Client: The target is a serine/threonine protein kinase from Nocardia brasiliensis, possibly just one domain: MWNIPQAFLGNWRGAAEDGQRVFDLEVTIKPGKNSEELVLVTQTERISGNRCETIDRVITVDETELTPAARPVGGADCAAVEGRSVVRLRTDGSLTYTGPVRTVTLYRA

The starting antibody Fv, numbered sequentially along each chain, is: VH: QVQLVQSGAEVKKPGASVKVSCRASGYTITDESTHWVRQAPGQGLEWMGWSNAYSGRTNYTQKFQGRVTLTTDTSINTAYMELSRLRPDDTAVYYCARIKGLFGGEIKFDPWGQGTLVTVSS VL: QSVLTQPPSASGSPGQSVTISCTGTSNNNIDPNYVSWYQHHPGKAPKLMIYEVSKRPSGVPDRFSGSKSGNTASLTVSGLQAEDEADYYCNSFDRNDNVVFGGGTKLTVL

Computed backbone of the complex, before any changes:
Amino acid sequence: MWNIPQAFLGNWRGAAEDGQRVFDLEVTIKPGKNSEELVLVTQTERISGNRCETIDRVITVDETELTPAARPVGGADCAAVEGRSVVRLRTDGSLTYTGPVRTVTLYRA
Amino acid sequence: QVQLVQSGAEVKKPGASVKVSCRASGYTITDESTHWVRQAPGQGLEWMGWSNAYSGRTNYTQKFQGRVTLTTDTSINTAYMELSRLRPDDTAVYYCARIKGLFGGEIKFDPWGQGTLVTVSS
Amino acid sequence: QSVLTQPPSASGSPGQSVTISCTGTSNNNIDPNYVSWYQHHPGKAPKLMIYEVSKRPSGVPDRFSGSKSGNTASLTVSGLQAEDEADYYCNSFDRNDNVVFGGGTKLTVL
Repeated sequence: MWNIPQAFLGNWRGAAEDGQRVFDLEVTIKPGKNSEELVLVTQTERISGNRCETIDRVITVDETELTPAARPVGGADCAAVEGRSVVRLRTDGSLTYTGPVRTVTLYRA
Repeated sequence: QVQLVQSGAEVKKPGASVKVSCRASGYTITDESTHWVRQAPGQGLEWMGWSNAYSGRTNYTQKFQGRVTLTTDTSINTAYMELSRLRPDDTAVYYCARIKGLFGGEIKFDPWGQGTLVTVSS
Repeated sequence: QSVLTQPPSASGSPGQSVTISCTGTSNNNIDPNYVSWYQHHPGKAPKLMIYEVSKRPSGVPDRFSGSKSGNTASLTVSGLQAEDEADYYCNSFDRNDNVVFGGGTKLTVL
């Protein structure tokens, strides 16, 4: 039995550079019984406003690490971001989101 | 399969406006931004700006701000570039192009439209 | 002016190799991951030859290759053929996510 620890729950924001582009991430981690829809991720390319939206299934979770698997549900071609990521709780209360393409530090919004 | 088809050549007088259409097939224009690039005779490719039909945002280079308007009509999967107060040095071939791969890390312009010659003569 | 500098011309004989450079400025370095090269024959749309520095799209011969060292990207065309005579443009992005093209290089096959 697992529940998502309180330290992961809430709304999170971060940004990542990829070359000279900046992508803004918004991550919502919800409490609940169904692991299929607890993590919502939106990536937005900062200048164009193009976005990639995923609903992530929680595969595993422990006190410091959450493993979601991204499933694209909207926006531009998200095929390359589909797959597993690792969300690691940092000592300062921020998260490290390591996806298939990008690593982002997330802070509470 | 994936293509952009542009409207035909235009001849305009100085001071007029021109509106070039760019119809997408094989994908939906809300999926990716549409960019506009021109080439004047004897010159290289010059990026003008982009429109994003999903976000409604546009961006123009400073050179074209105030004269260029980029719009989209999603019901017919078409992007438009309108250039006003035309001058003879606006004579060029105007291309639309899709930028693809933003989230996948394989960013490229593919496809390009066939080009639209706009001639501005007094 | 273009913020990416290419030589205005290059030439070679059939069967030789030619390398075309593309250099960013001190204020606008070439994107480390996203450099593309376009071949342009007059009257046709530009054709993608190289993307992501060194990758070739399907249908582009392997005699076209791309590389980057520091702030300079290079397109190499080996085994020159008459149909390679065209204008070649590098493309990248600047710090503000604007699209940048090089000034273009006219490649002549002698």

Consultant: Every structure and binding outcome here is computed rather than measured.

Client: Should light Tyr34 to Trp be considered a downgrade from the starting design?

Consultant: Yes, a predicted downgrade. Tyr34 hydrogen-bonds to target Asp18 and lies against Asp18 and Gly19, whereas the variant finds no reliable placement. The tyrosine's size and hydroxyl probably suit that carboxylate.

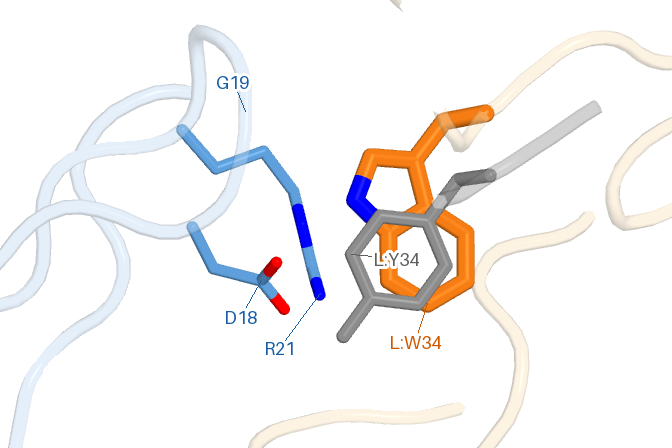
Light Tyr34 to Trp near target Asp18, Gly19 and Arg21, with the old side chain gray, the new orange and the target blue. Only one of the repeated predictions is pictured each time, with dashes for its possible hydrogen bonds; the text goes by what most predictions agree on, which may be fewer bonds.

Client: Do heavy Tyr54 to Trp, heavy Ile107 to Asp and light Tyr34 to Leu together enhance binding?

Consultant: No, they reduce predicted binding. The original residues meet target Arg51, Arg21 and Asp18, respectively. The variant has no dependable pose, and no single change can be blamed.

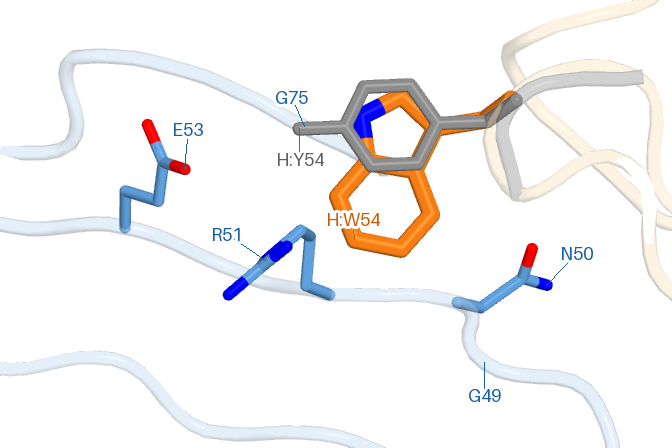
Heavy Tyr54 to Trp, overlaid on the earlier pose near target Asn50, Arg51 and Glu53.

Client: Is the binder improved by heavy Ile107 to Leu?

Consultant: It appears so in the prediction, and this becomes the running best. Both side chains in this CDR-H3 position rest against target Arg21, but the pose shifts. Heavy Asp31 and Ser33 gain hydrogen bonds to the target backbone at Ala76 and Ser48, while heavy Ser55 and Arg57 lose theirs. Leucine's different branching may allow a better overall seating.

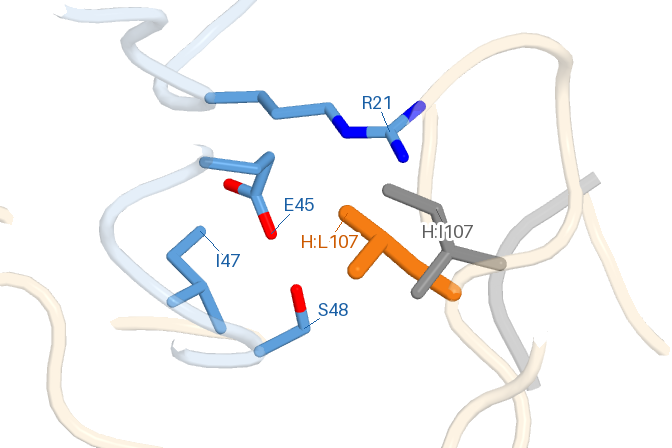
Heavy Ile107 to Leu near target Arg21 and Ile47, with the old binder overlaid on the new pose.

Client: For my report, what is the expected effect of heavy Ile99 to Leu, heavy Phe103 to Tyr and light Tyr34 to Met together?

Consultant: They are expected to diminish binding greatly, leaving no trustworthy pose. In the running best, Ile99 touches target Ser48, Phe103 meets Phe23, Gln43 and Val81, and Tyr34 hydrogen-bonds to Asp18 and Arg21. The three effects cannot be separated.

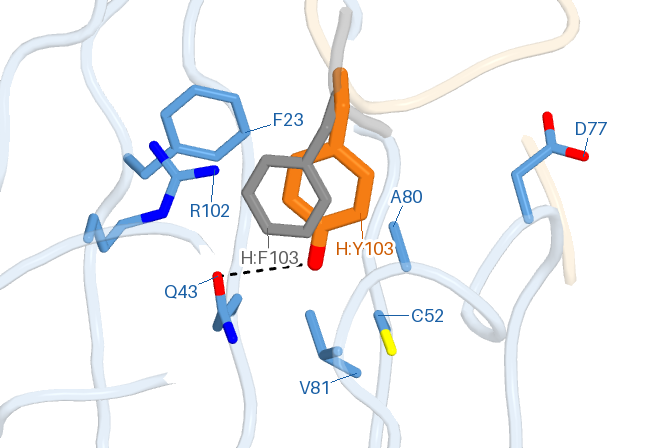
Heavy Phe103 to Tyr near target Phe23, Gln43 and Val81.

Client: Is heavy Gly101 to Val an improvement over the running best?

Consultant: No, it is predicted to be a setback. Glycine's backbone hydrogen-bonds to target Asn50; valine instead presses against Glu45 and Asp77. Heavy Tyr54 and Phe103 also lose contact with target Gly75 and Val81. A greasy, branched group probably sits poorly between carboxylates.

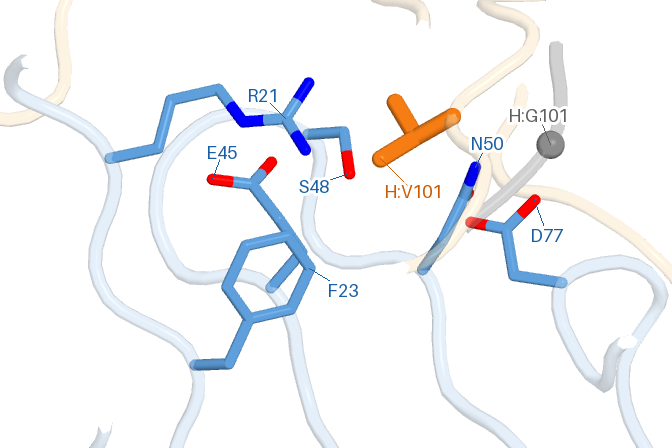
Heavy Gly101 to Val near target Glu45, Asn50 and Asp77.

Client: Should heavy Ile99 to Ser be considered a downgrade?

Consultant: Yes, a large predicted downgrade, with no convincing pose. Ile99, in CDR-H3, lies against target Ser48 and bonds through its backbone to Asn50. Serine could offer the same backbone, so the loss of nonpolar bulk is the likelier cause.

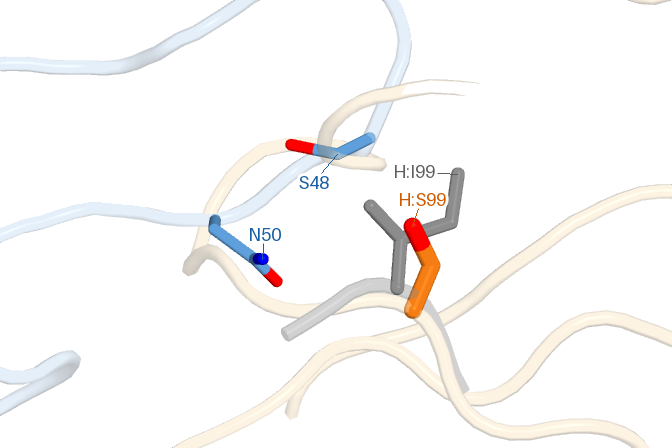
Heavy Ile99 to Ser, overlaid on the earlier pose near target Ser48 and Asn50.

Client: Does heavy Asn52 to Arg enhance binding?

Consultant: No, it sharply reduces predicted binding. Asn52, in CDR-H2, hydrogen-bonds to the backbone of target Gly49, and the variant cannot be placed with confidence. Arginine may be too long for such a close approach.

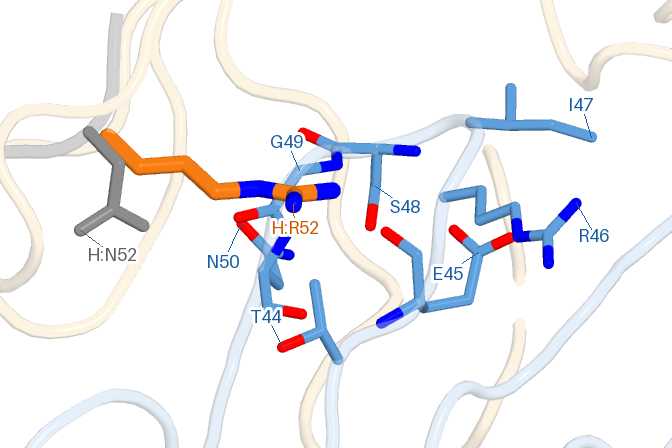
Heavy Asn52 to Arg, overlaid on the earlier pose near target Ser48, Gly49 and Asn50.

Client: Is the binder improved by heavy Leu107 to Ala?

Consultant: It appears not; modelled binding worsens. Alanine only grazes target Arg21, where leucine rests against it. Despite new contacts elsewhere, heavy Ser33 and His35 lose hydrogen bonds to the target backbone at Gly49 and Ser48. Leucine's bulk seems to support that arrangement.

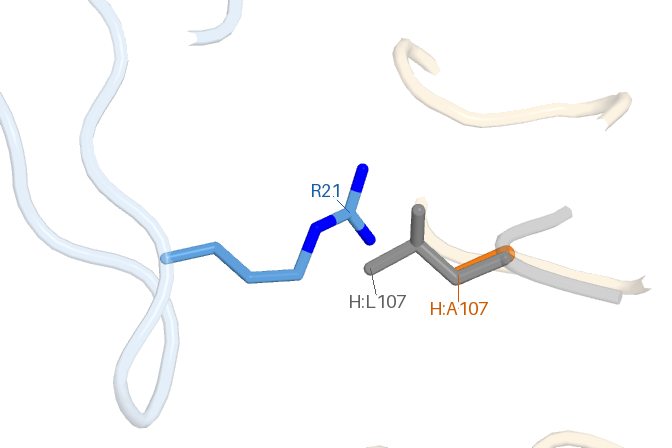
Heavy Leu107 to Ala near target Arg21, with the old binder overlaid on the new pose.

Client: In short, what is the expected effect of light Phe93 to His?

Consultant: It is expected to enhance binding and is carried forward. This CDR-L3 ring keeps its contact with target Ile47 and now also meets Gln20 and Arg21. Heavy Phe103 gains target Arg51, though heavy Gly101 loses its bond to Asn50. A smaller, polar ring plausibly suits this partly polar patch.

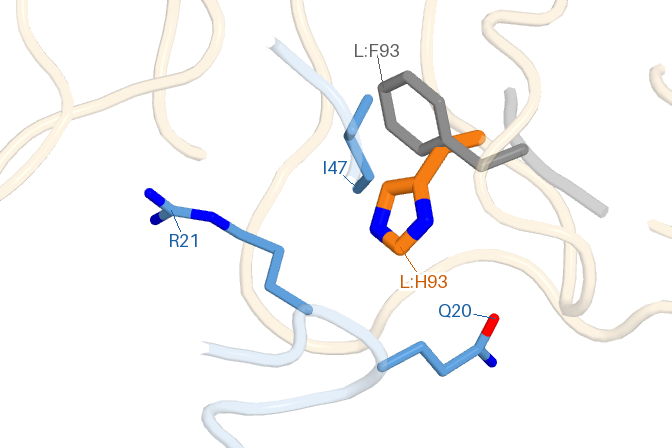
Light Phe93 to His near target Gln20, Arg21 and Ile47.

Client: Is the variant with heavy Asp31 to Leu, Gly101 to Asn and Leu102 to Ser an improvement over the running best?

Consultant: Yes, a predicted improvement, and all three stay. Position 31 goes from brushing target Gly75 and Ala76 to a backbone hydrogen bond with Ala76. Asn101 lightly touches target Asn50 and Asp77, where glycine had no steady contact. Ser102 just skims target Arg21, giving up leucine's backbone bond there and its contact with Glu45. Polar residues may suit this acidic area, but no change can be credited alone.

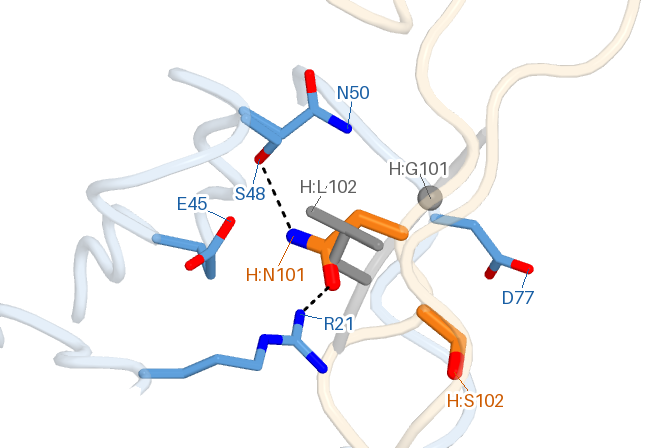
Heavy Leu102 to Ser and Gly101 to Asn near target Arg21, Glu45, Asn50 and Asp77.

Client: Should heavy Leu107 to Lys be considered a downgrade?

Consultant: Yes, a severe one in the prediction, with no settled pose. Leucine now nestles against target Arg21 and Ile47. Lysine would bring positive charge beside the arginine and probably fits that nonpolar contact less well.

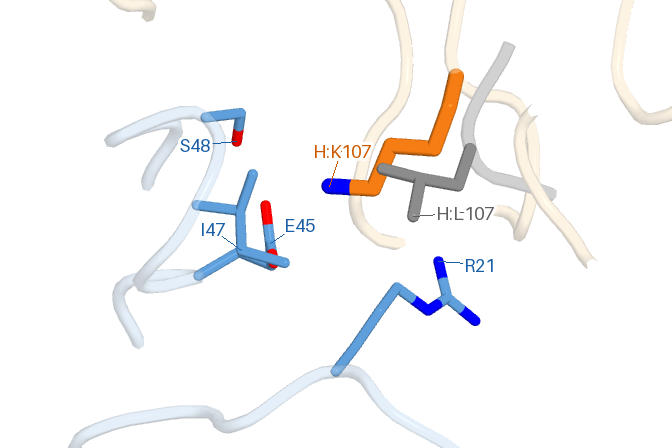
Heavy Leu107 to Lys near target Arg21, Glu45 and Ile47.

Client: Do heavy Ser33 to Asn, light Ile30 to Val and light Asp31 to Trp together enhance binding?

Consultant: No, predicted binding falls steeply, and no credible pose emerges. Ser33 hydrogen-bonds along target Ser48, Gly49 and Asn50. In CDR-L1, Ile30 bonds to target Gln20, and Asp31 to the backbone of Gln20 and Arg21. Larger residues could crowd either site, though the cause is not isolated.

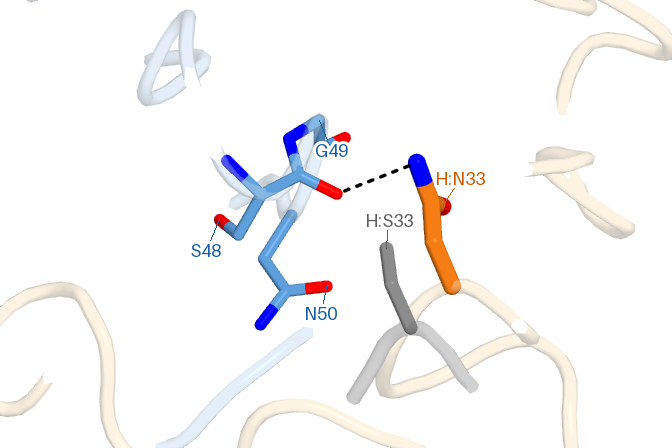
Heavy Ser33 to Asn near target Ser48, Gly49 and Asn50.

Client: Is the binder improved by combining heavy Ile99 to Asn, heavy Asn101 to Tyr and light Tyr34 to Arg?

Consultant: It appears not; modelled binding is far worse and the placement is uncertain. The step replaces Asn101's light touch on target Asp77, Ile99's contact with Ser48 and Tyr34's bonds to Asp18 and Arg21. Positions 99 and 34 were each sensitive alone, but their shares here are unknown.

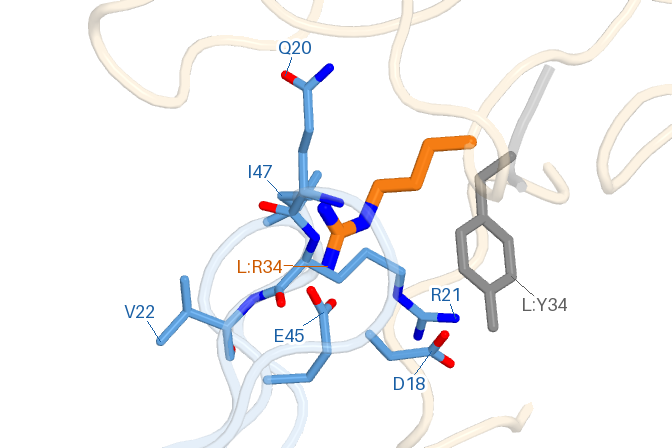
Light Tyr34 to Arg, overlaid on the earlier pose near target Asp18, Gln20 and Arg21.

Client: For my report, what is the expected effect of heavy Phe103 to Leu?

Consultant: It is expected to enhance binding, giving a new running best. Leucine gives up target Phe23, Asn50, Ala76 and Val81, but retains Gln43, Thr44, Glu45, Arg51, Cys52 and a backbone bond to Arg102. It adds contact and a backbone bond with target Asp77. The smaller side chain may let CDR-H3 settle closer.

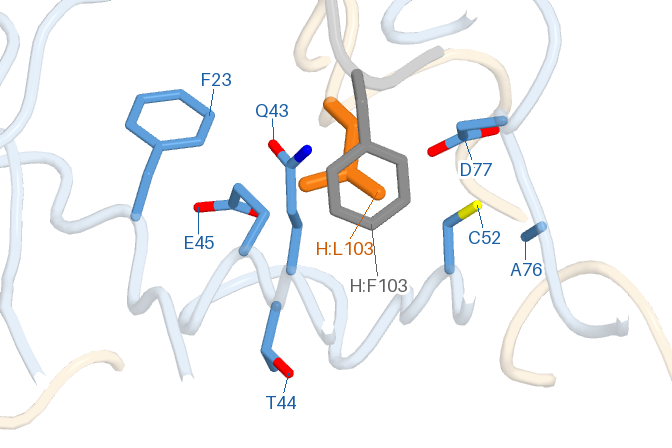
Heavy Phe103 to Leu near target Gln43, Glu45, Cys52 and Asp77.

Client: Is heavy Leu107 to Asp an improvement over the running best?

Consultant: No, it is predicted to be much worse, with no reliable docking. Aspartate might pair with target Arg21, but it replaces leucine's nonpolar contact with Arg21 and Ile47. Since lysine also fares badly, the site seems to prefer hydrophobic bulk to either charge.

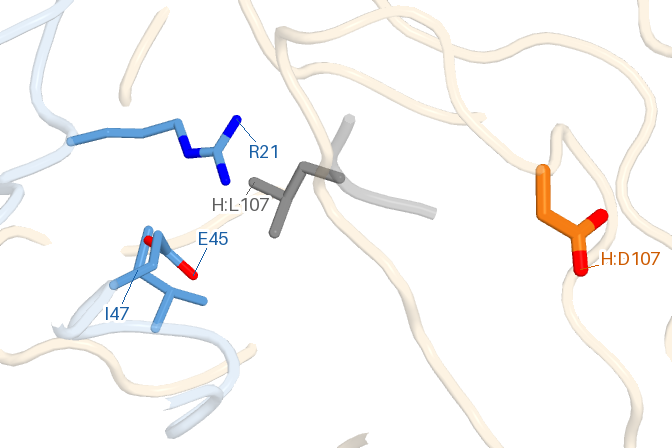
Heavy Leu107 to Asp, overlaid on the earlier pose near target Arg21, Glu45 and Ile47.

Client: Should heavy Ser33 to Arg, Ile99 to Val and Asn101 to Ser together be considered a downgrade?

Consultant: Yes, a major predicted downgrade, without a believable pose. Ser33 and Ile99 hold the target's Ser48 to Asn50 stretch, and Asn101's backbone now bonds to target Asp77. Crowding by arginine is plausible, but any of the three could contribute.

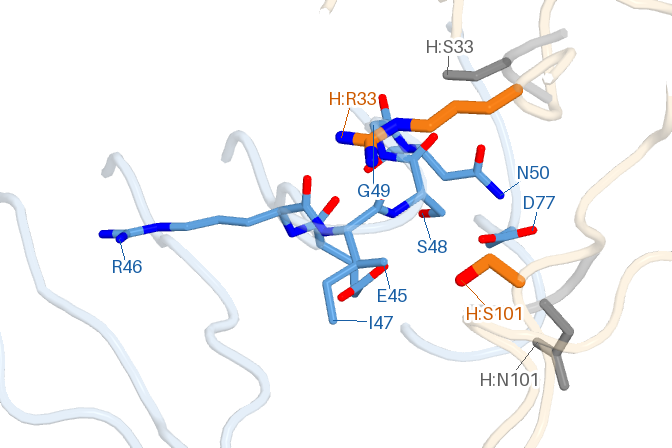
Heavy Ser33 to Arg and Asn101 to Ser, overlaid on the earlier pose near target Ser48, Asn50 and Asp77.

Client: Does heavy Ser102 to Lys enhance binding?

Consultant: No, it greatly reduces predicted binding. In the running best, serine hydrogen-bonds to target Ser48, Asn50 and Asp77, and its backbone also bonds to Arg21. Lysine merely leans on Asp77. Some contacts form elsewhere, but heavy Glu32 and Ser33 lose theirs with target Asn50. The long side chain apparently cannot sustain this compact network.

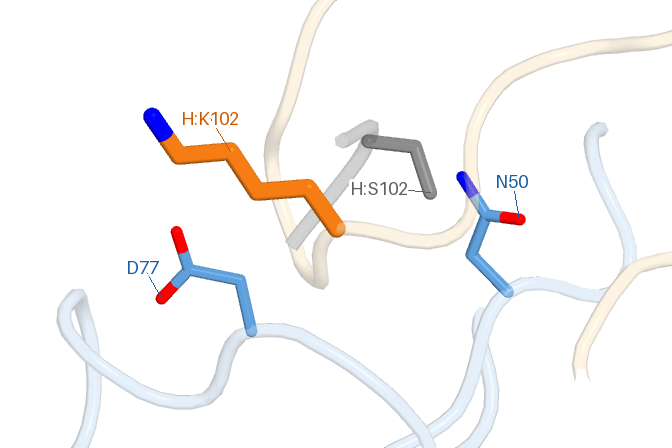
Heavy Ser102 to Lys near target Asn50 and Asp77, with the old binder overlaid on the new pose.

Client: Which design is best overall?

Consultant: The one carrying heavy Asp31 to Leu, Gly101 to Asn, Leu102 to Ser, Phe103 to Leu and Ile107 to Leu, plus light Phe93 to His. It is predicted to bind far better than the start, with a confidently modelled interface: VH: QVQLVQSGAEVKKPGASVKVSCRASGYTITLESTHWVRQAPGQGLEWMGWSNAYSGRTNYTQKFQGRVTLTTDTSINTAYMELSRLRPDDTAVYYCARIKNSLGGELKFDPWGQGTLVTVSS VL: QSVLTQPPSASGSPGQSVTISCTGTSNNNIDPNYVSWYQHHPGKAPKLMIYEVSKRPSGVPDRFSGSKSGNTASLTVSGLQAEDEADYYCNSHDRNDNVVFGGGTKLTVL

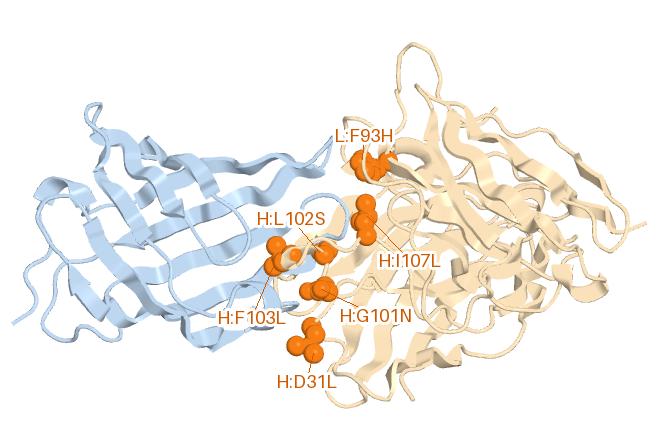
The final complex, with the target pale blue, the binder pale orange and side chains that differ from the start as orange spheres.

Client: What does this target want from a binder?

Consultant: The predictions favor close hydrogen bonding along target Ile47 to Asn50, from heavy Ser33, His35, Trp50 and Asn52, with bulky, nonpolar heavy Ile99 alongside. Near target Asp77 they favor a small polar residue at heavy 102 and leucine at 103. Heavy Leu31 and Asn101 belong to the best design, but their individual worth is unresolved.

Around target Arg21 and Ile47, they favor leucine at heavy 107 and histidine at light 93, with light Tyr34 bonded to target Asp18. They disfavor charge or a tiny side chain at heavy 107, long basic residues at heavy 52 and 102, serine at heavy 99, valine at heavy 101 and tryptophan at light 34.